Q: The target is the TubC N-terminal docking domain-containing protein from Pseudomonadota.

Target sequence: MNAIEIIKELRGQNFTVKADGDYLELSPPEKITDELINRLKKHKPAIIAELKREERRNKVLAILADNPSTSRAIIADVDSDPDNVILTIAIRDQYSFEMTIPKAKYDAFILLELIEKGSLQ

Starting nanobody, numbered sequentially along the chain: QVQLQESGGGLVQAGGSLRLSCTYSGQSFSKTNMGWFRQAPGKERETVATIRAYGGSTQYADAVKGRFTISRDNAKDTVYLEMNSLKPEDTAVYYCASWSPRRVDFFPSNWGQGTQVTVSS

Modelled complex:
């Protein structure tokens, strides 16, 4: 099973699933078993990465929700990866996606344009 | 503020028994995972035994299975380690530790000061 399928399964079992830095947390804790812990250990990095992707997507969608006149929104994550910037882009009523750009090639001008468009955020 | 205090360490002959205690000062002992860890001179700290807050599920390192028993008394805010059939290789500083039951990991957030256990041949 991949990380997306695992997260969906956990939520279907009424778990809340969260990343706290490099740690994976589940609620309610009363339902956590040793068998579940052992199963999740080998998928932990992938699960955390997917939860962070969801958080970025939710942030960019919130910008669209808060700014009804805006057709698109962009956020930049400069902190999650030491070598890369992760851009998350949403197009109103259509789709969202991510791009990864090496920090060595990341243009401050592009960042200013993203901030200006996201100033509707 | 969580404070952990170990007691019950000492010198014992091989084949002997010893009971360690760890008192927990802080909020909600009954809702906290507890564990015993040990560190021999020149070695890394290692997990000995853990006990979960909910359900009381326990896990043991292979080296101590069948010889050591972890337990907790929520009325006394105390966790115990009953050590039987002690071997010279069990000689170490033993630490009590606690962490959130929501965590999938066994990464303790609070540590006691440690108690020395020495097993003579």
């Amino acid at each position: 099973m991949n990380a997306i399928e695992i997260i969906k399964e956990l939520r279907g079992q009424n778990f809340t699933v969260k990343a706290d830095g490099d740690y994976l947390e589940l609620s309610p804790p009363e339902k956590i078993t040793d068998e579940l812990i052992n199963r999740l250990k080998k998928h932990k990095p992938a699960i955390i990465a997917e939860l962070k992707r969801e958080e970025r997507r939710n942030k960019v969608l919130a910008i669209l929700a808060d700014n009804p006149s805006t057709s698109r929104a962009i956020i930049a994550d400069v902190d999650s990866d030491p070598d890369n910037v992760i851009l998350t882009i949403a197009i109103r009523d259509q789709y969202s996606f991510e791009m990864t750009i090496p920090k060595a090639k990341y243009d401050a001008f592009i960042l200013l344009e993203l901030i200006e468009k996201g100033s509707l955020q | 503020q969580v404070q952990l205090q170990e007691s019950g360490g000492g010198l014992v002959q091989a084949g002997g028994s010893l009971r360690l205690s760890c008192t927990y000062s802080g909020q909600s002992f009954s809702k906290t995972n507890m564990g015993w860890f040990r560190q021999a001179p020149g070695k890394e700290r290692e997990t000995v035994a853990t006990i979960r807050a909910y359900g009381g599920s326990t896990q043991y390192a292979d080296a101590v299975k069948g010889r050591f028993t972890i337990s907790r008394d929520n009325a006394k805010d105390t966790v115990y380690l009953e050590m039987n059939s002690l071997k010279p290789e069990d000689t170490a500083v033993y630490y009590c530790a606690s962490w959130s039951p929501r965590r999938v990991d066994f990464f303790p957030s609070n540590w006691g000061q440690g108690t020395q256990v020495t097993v003579s041949s």

All structures here, and all verdicts on whether a mutation strengthens, weakens or preserves binding, come from computation rather than measurement.

What does F107Y do to the starting nanobody?

A: It is predicted to be harmless. In the binder's CDR3, either ring rests against the target's Y23, and the added hydroxyl finds no partner. The starting design remains the template, the best so far, on which each candidate is built.

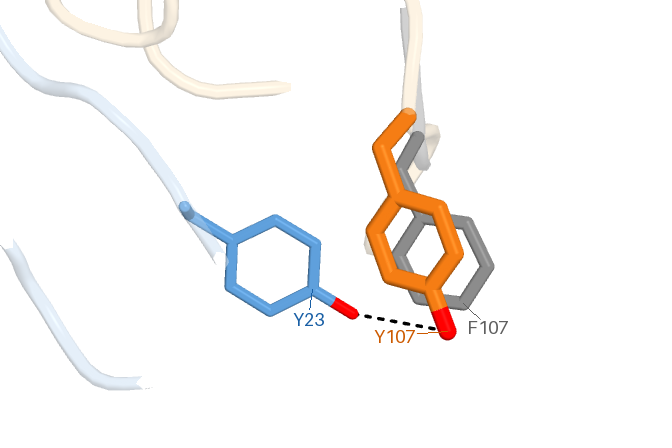
F107Y beside target Y23, with the old side chain in gray, the new one in orange and target residues in blue. Dashes in these pictures mark polar contacts in a single prediction; the text goes by what most predictions agree on, which may be fewer bonds.

Q: What about P101M, in the same loop?

A: The modelled interaction gets weaker. The binder's proline lies against target P29, whereas the methionine candidate cannot be placed reliably. Proline restricts the backbone, so a flexible replacement may loosen the loop. The mutation is dropped.

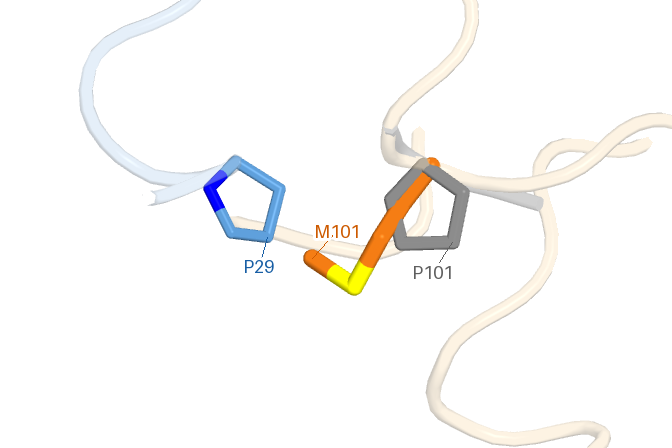
P101M with target P29.

Q: How does D105T fare?

A: It is predicted to improve binding and becomes the template. The CDR3 aspartate forms a salt bridge with target K44, while threonine only grazes K44 and I37. The neighbors adjust: the backbone of binder V104 now hydrogen-bonds to K44, and binder R52 gains a salt bridge with target D34 and a hydrogen bond to the target's I32 backbone. Binder S57 loses its hydrogen bond to D34, and F107 leaves Y23. The benefit may come from this resettling more than from threonine's own contacts.

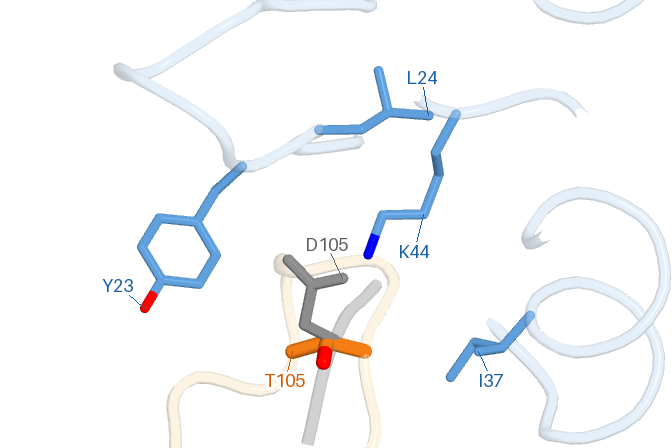
D105T among target Y23, L24, I37 and K44.

Q: What happens with R52Y, in CDR2?

A: This candidate is expected to be a much weaker binder and is discarded. The arginine lies against target I32 and D34, bonding to the backbone of one and pairing with the charge of the other. Tyrosine has neither its positive charge nor its flexible reach, which may explain why no dependable complex emerges.

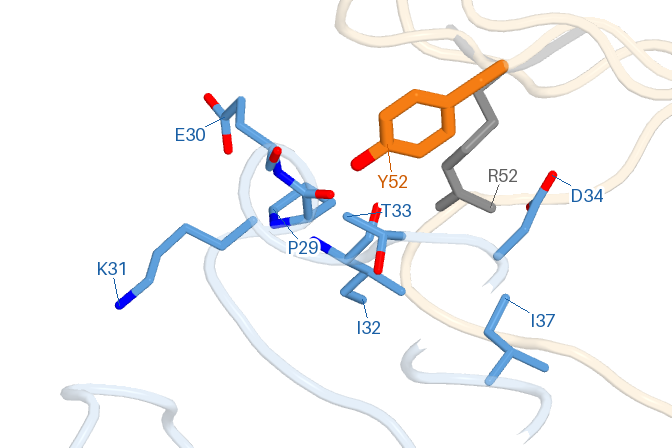
R52Y overlaid on the template's pose, near target P29, I32, D34 and I37.

Q: And P101Q?

A: It is predicted to be very harmful, so proline stays. The binding arrangement becomes uncertain, as with methionine. Both results suggest that a compact, rigid ring suits the spot against target P29 better than a long side chain, polar or not.

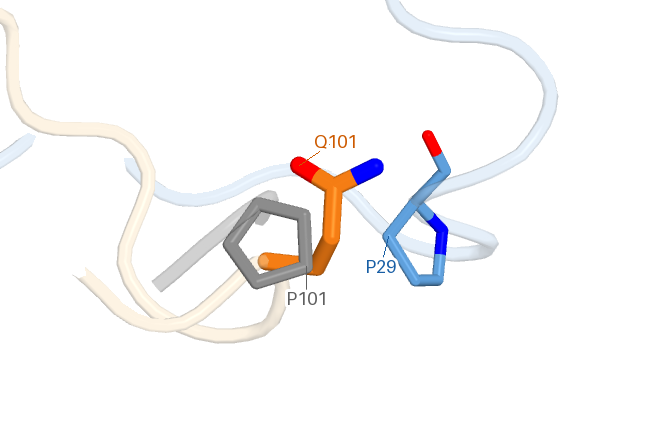
P101Q superimposed on the template's pose, beside target P29.

Q: What does R102Q do?

A: The modelled interaction gets much weaker, and the template stands. This CDR3 arginine touches target E25 and P29, and its backbone hydrogen-bonds to that of L26 on a target strand. Glutamine could in principle make the same backbone bond, so the contacts do not fully explain why its candidate lacks a clear placement.

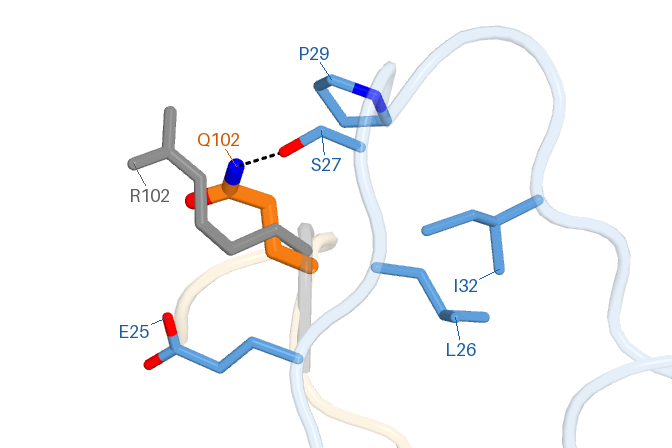
R102Q with target E25, L26, S27, P29 and I32.

Q: How about F107K?

A: It is predicted to be helpful and is carried forward. Neither the phenylalanine in this template nor the new lysine keeps a steady contact with the target, so contacts offer no explanation. A positive charge might suit the acidic residues on the target's strands, but that is conjecture.

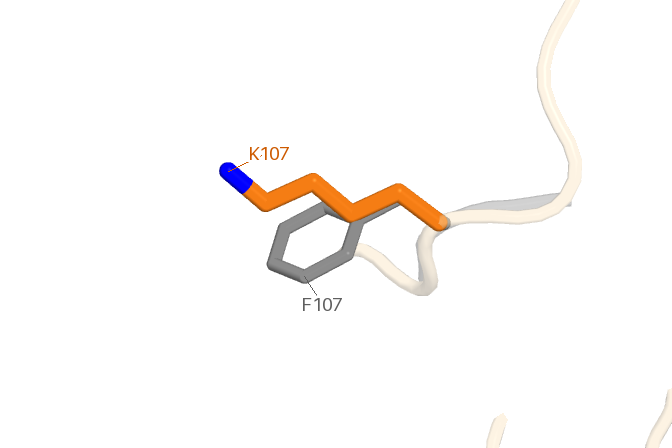
F107K, with no target residue close enough to be drawn.

Q: What comes of Q59L/R103N/F106Y?

A: Together they are predicted to impair binding severely, and none is kept. In the template, Q59 of CDR2 touches target D34. In CDR3, R103 rests on target Y23 and forms a salt bridge with E25, while F106 lies against target D34, I37 and N38. The candidate has no trustworthy pose. Losing the salt bridge could matter, but no single mutation can be blamed.

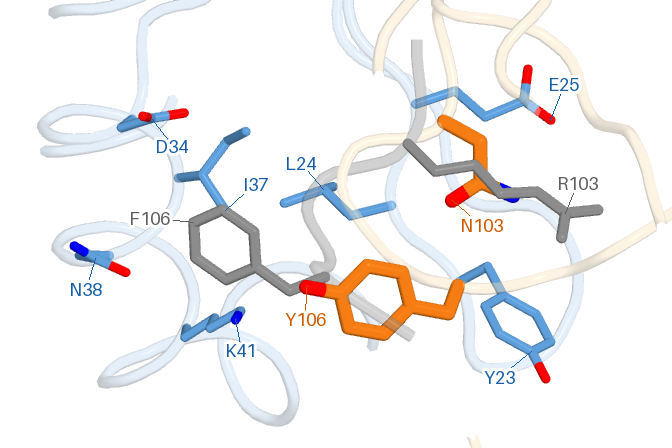
R103N and F106Y with target Y23, E25, D34, I37 and N38.

Q: And R52S/Y54G/R102S?

A: The result is expected to be a far weaker binder and is set aside. Three large binder side chains shrink at once: R52, which pairs with target D34; Y54, which covers target P29 and E30 from CDR2; and R102, which also touches P29. Removing so much surface plausibly explains why the complex is left undefined, though their shares cannot be separated.

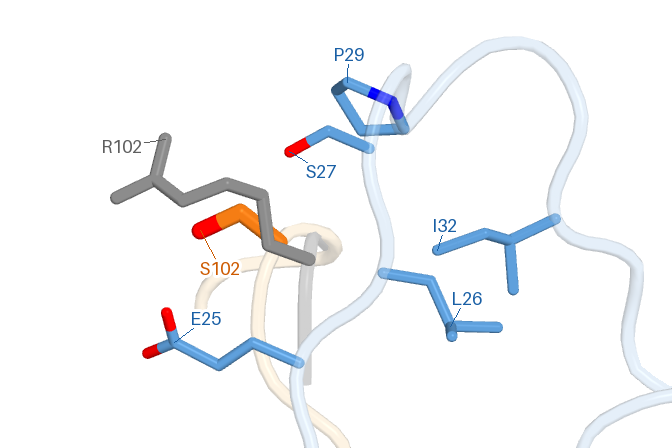
R102S overlaid on the template's pose, near target E25, L26 and P29.

Q: What does R52Y do now that the template carries K107?

A: Once more it is predicted to be very harmful, with no convincing placement. Here the arginine runs along target I32, T33 and D34, keeping its hydrogen bond and salt bridge. The repeat supports the inference that a stiff, neutral ring is a poor substitute at this site. Arginine stays.

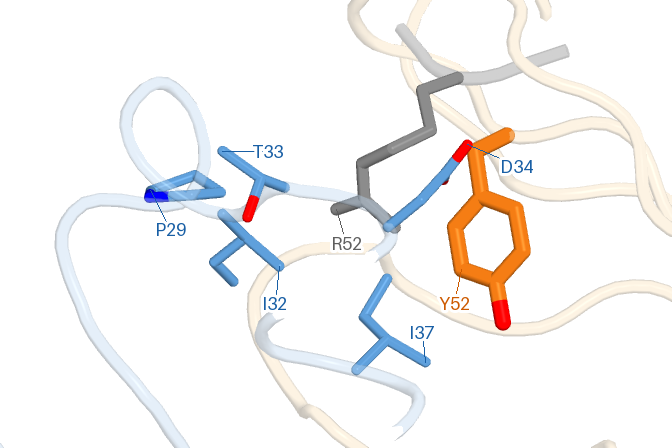
R52Y with target P29, I32, T33, D34 and I37.

Q: What about R102G/R103Y/V104I, in CDR3?

A: The modelled interaction gets stronger, and this becomes the template. Binder G102 gives up contact with target P29 but preserves the backbone bond to L26. Y103 trades the salt bridge with target E25 for hydrogen bonds to both D20 and E25, while still resting on Y23. I104 keeps valine's backbone bond to target L24 and its contacts with L24, L26, I37 and L40, and also reaches I32, so it may fill this hydrophobic patch better.

Nearby, binder T105 now touches target K41 and hydrogen-bonds to K44, which the backbone at 104 releases. Binder R52 shifts toward target I37, losing its hold on I32 and its close packing with D34. The gain belongs to the three mutations as a set.

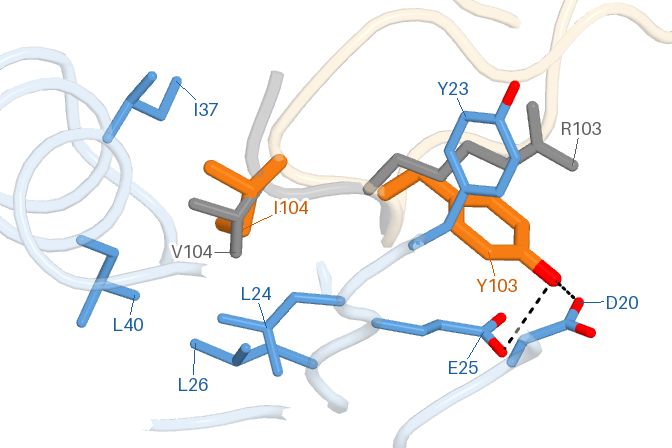
V104I and R103Y with target D20, Y23, L24, E25, L26, I37 and L40.

Q: How does I104A compare?

A: It is predicted to impair binding sharply, so isoleucine is retained. Alanine only brushes target L24, I32, I37 and L40, and the contact with L26 and the backbone bond to L24 are gone. A methyl group seems too small for the patch that valine or isoleucine covers, and that packing may also hold the backbones together.

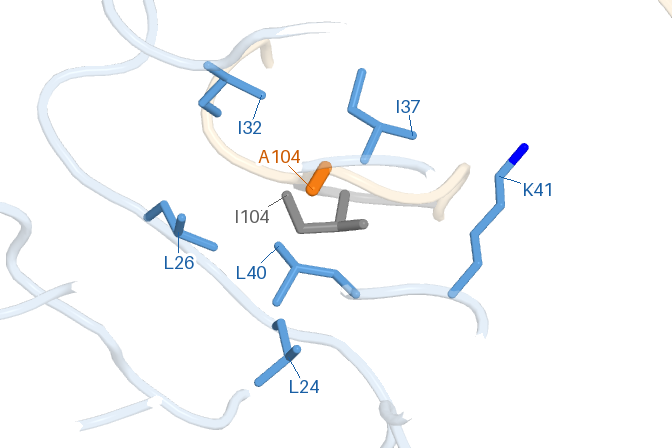
I104A among target L24, L26, I32, I37, L40 and K41.

Q: What is the effect of Y54K/S57P/P108R?

A: The modelled interaction becomes far weaker, and all three are dropped. In the template, binder Y54 covers target P29 and E30, S57 hydrogen-bonds to target D34, and P108 in CDR3 leans on target Y23. The candidate finds no reliable fit. It removes an aromatic ring and a hydroxyl and alters backbone rigidity in both loops, any of which could contribute.

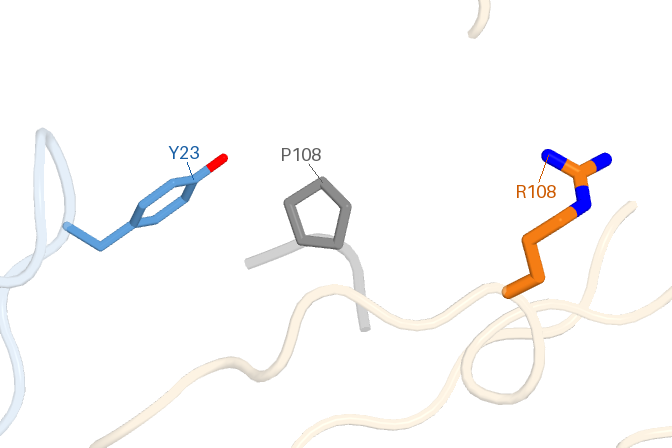
P108R superimposed on the template's pose, beside target Y23.

Q: And W99G?

A: This candidate is expected to be a stronger binder and takes over as the template. Neither tryptophan nor glycine at this CDR3 position makes lasting contact with the target. Removing the bulky ring may let the loop settle more favorably, but the contacts do not show why it helps.

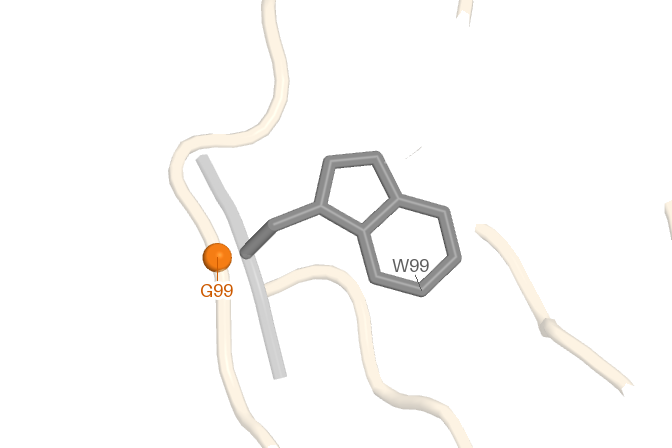
W99G, with no target residue near enough to be shown.

Q: What does K107T do?

A: It is predicted to be very harmful, and lysine stays. In the current template, binder K107 forms a salt bridge with target D20 and lies against Y23, contacts it lacked when introduced. Threonine is short and uncharged, so it probably cannot replace them, and its candidate has no well-defined pose.

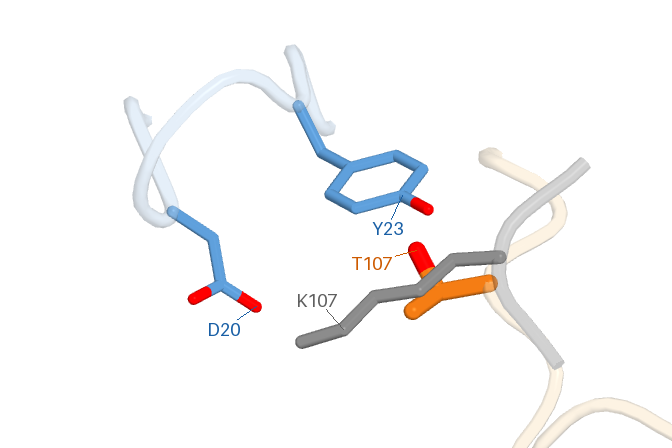
K107T overlaid on the template's pose, with target D20 and Y23.

Q: How does G102I/Y103K/K107Y fare?

A: The combination is predicted to impair binding greatly and is rejected; the complex cannot be modelled with confidence. It puts a branched side chain where the binder's backbone meets target L26, removes the tyrosine that bonds to target D20 and E25, and takes away the lysine at 107 that pairs with D20. Tyrosine at 107 is harmless in the starting design, but there it replaces phenylalanine. The individual effects remain unresolved.

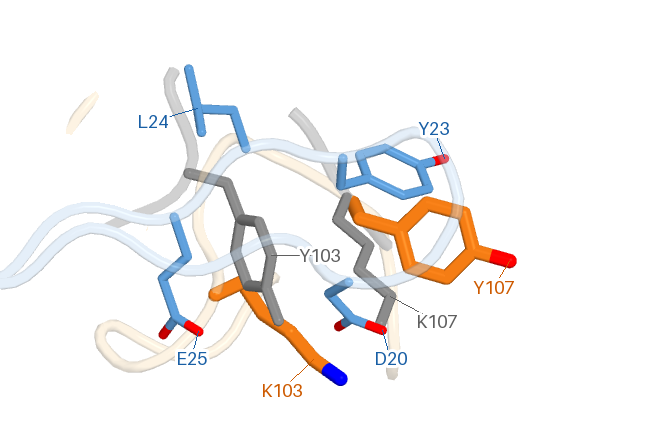
Y103K and K107Y laid onto the template's pose, with target D20, Y23, L24 and E25.

Q: What about Y103R alone?

A: The modelled interaction gets weaker, so tyrosine is kept. Arginine still touches target D20, Y23 and E25, and replaces tyrosine's hydrogen bonds with salt bridges to both acids. Binder S100 also gains a hydrogen bond to E25, but binder K107 loses its salt bridge with D20. The two positive side chains may compete for that aspartate, whereas neutral tyrosine can share it.

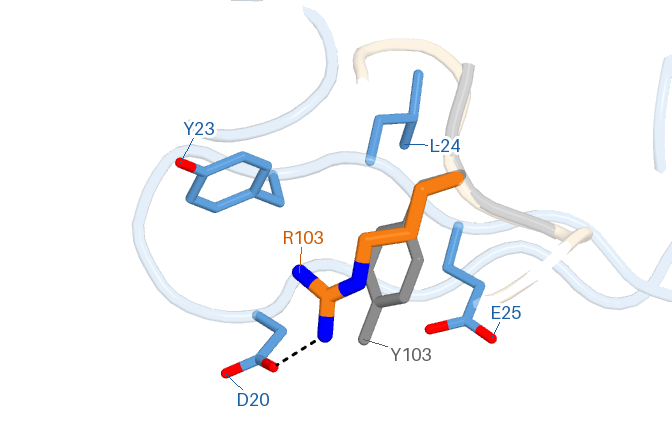
Y103R with target D20, Y23, L24 and E25.

Q: Which design is best overall?

A: The one carrying W99G/R102G/R103Y/V104I/D105T/F107K. It is expected to be a far stronger binder than the starting nanobody, and its interface is modelled with confidence.

Final sequence: QVQLQESGGGLVQAGGSLRLSCTYSGQSFSKTNMGWFRQAPGKERETVATIRAYGGSTQYADAVKGRFTISRDNAKDTVYLEMNSLKPEDTAVYYCASGSPGYITFKPSNWGQGTQVTVSS

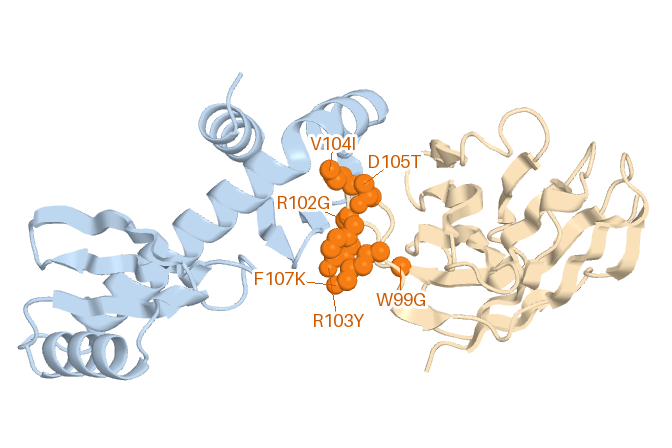
The whole final complex, with the target in pale blue, the binder in pale orange and side chains that differ from the start as orange spheres.

Q: What does this target want from a binder?

A: The predictions favor a CDR3 that pairs backbone to backbone with a target strand, binder 102 with L26 and 104 with L24. Position 104 needs a substantial hydrophobic side chain, such as isoleucine, against target L24, L26 and L40. Around target D20, Y23 and E25, they favor a hydrogen-bonding tyrosine at 103 alongside lysine at 107. They also favor proline at 101 against target P29, threonine over aspartate at 105 near target K41, and glycine at 99. Glycine at 102 has support only in combination.

In CDR2, the favored design keeps R52 against target I37, Y54 on P29 and E30, and hydrogen bonds from S57 to D34 and Q59 to K41, though only R52 is varied alone.

The predictions argue against tyrosine at 52, long flexible side chains at 101, glutamine at 102, alanine at 104, threonine at 107, and arginine at 103 once lysine occupies 107.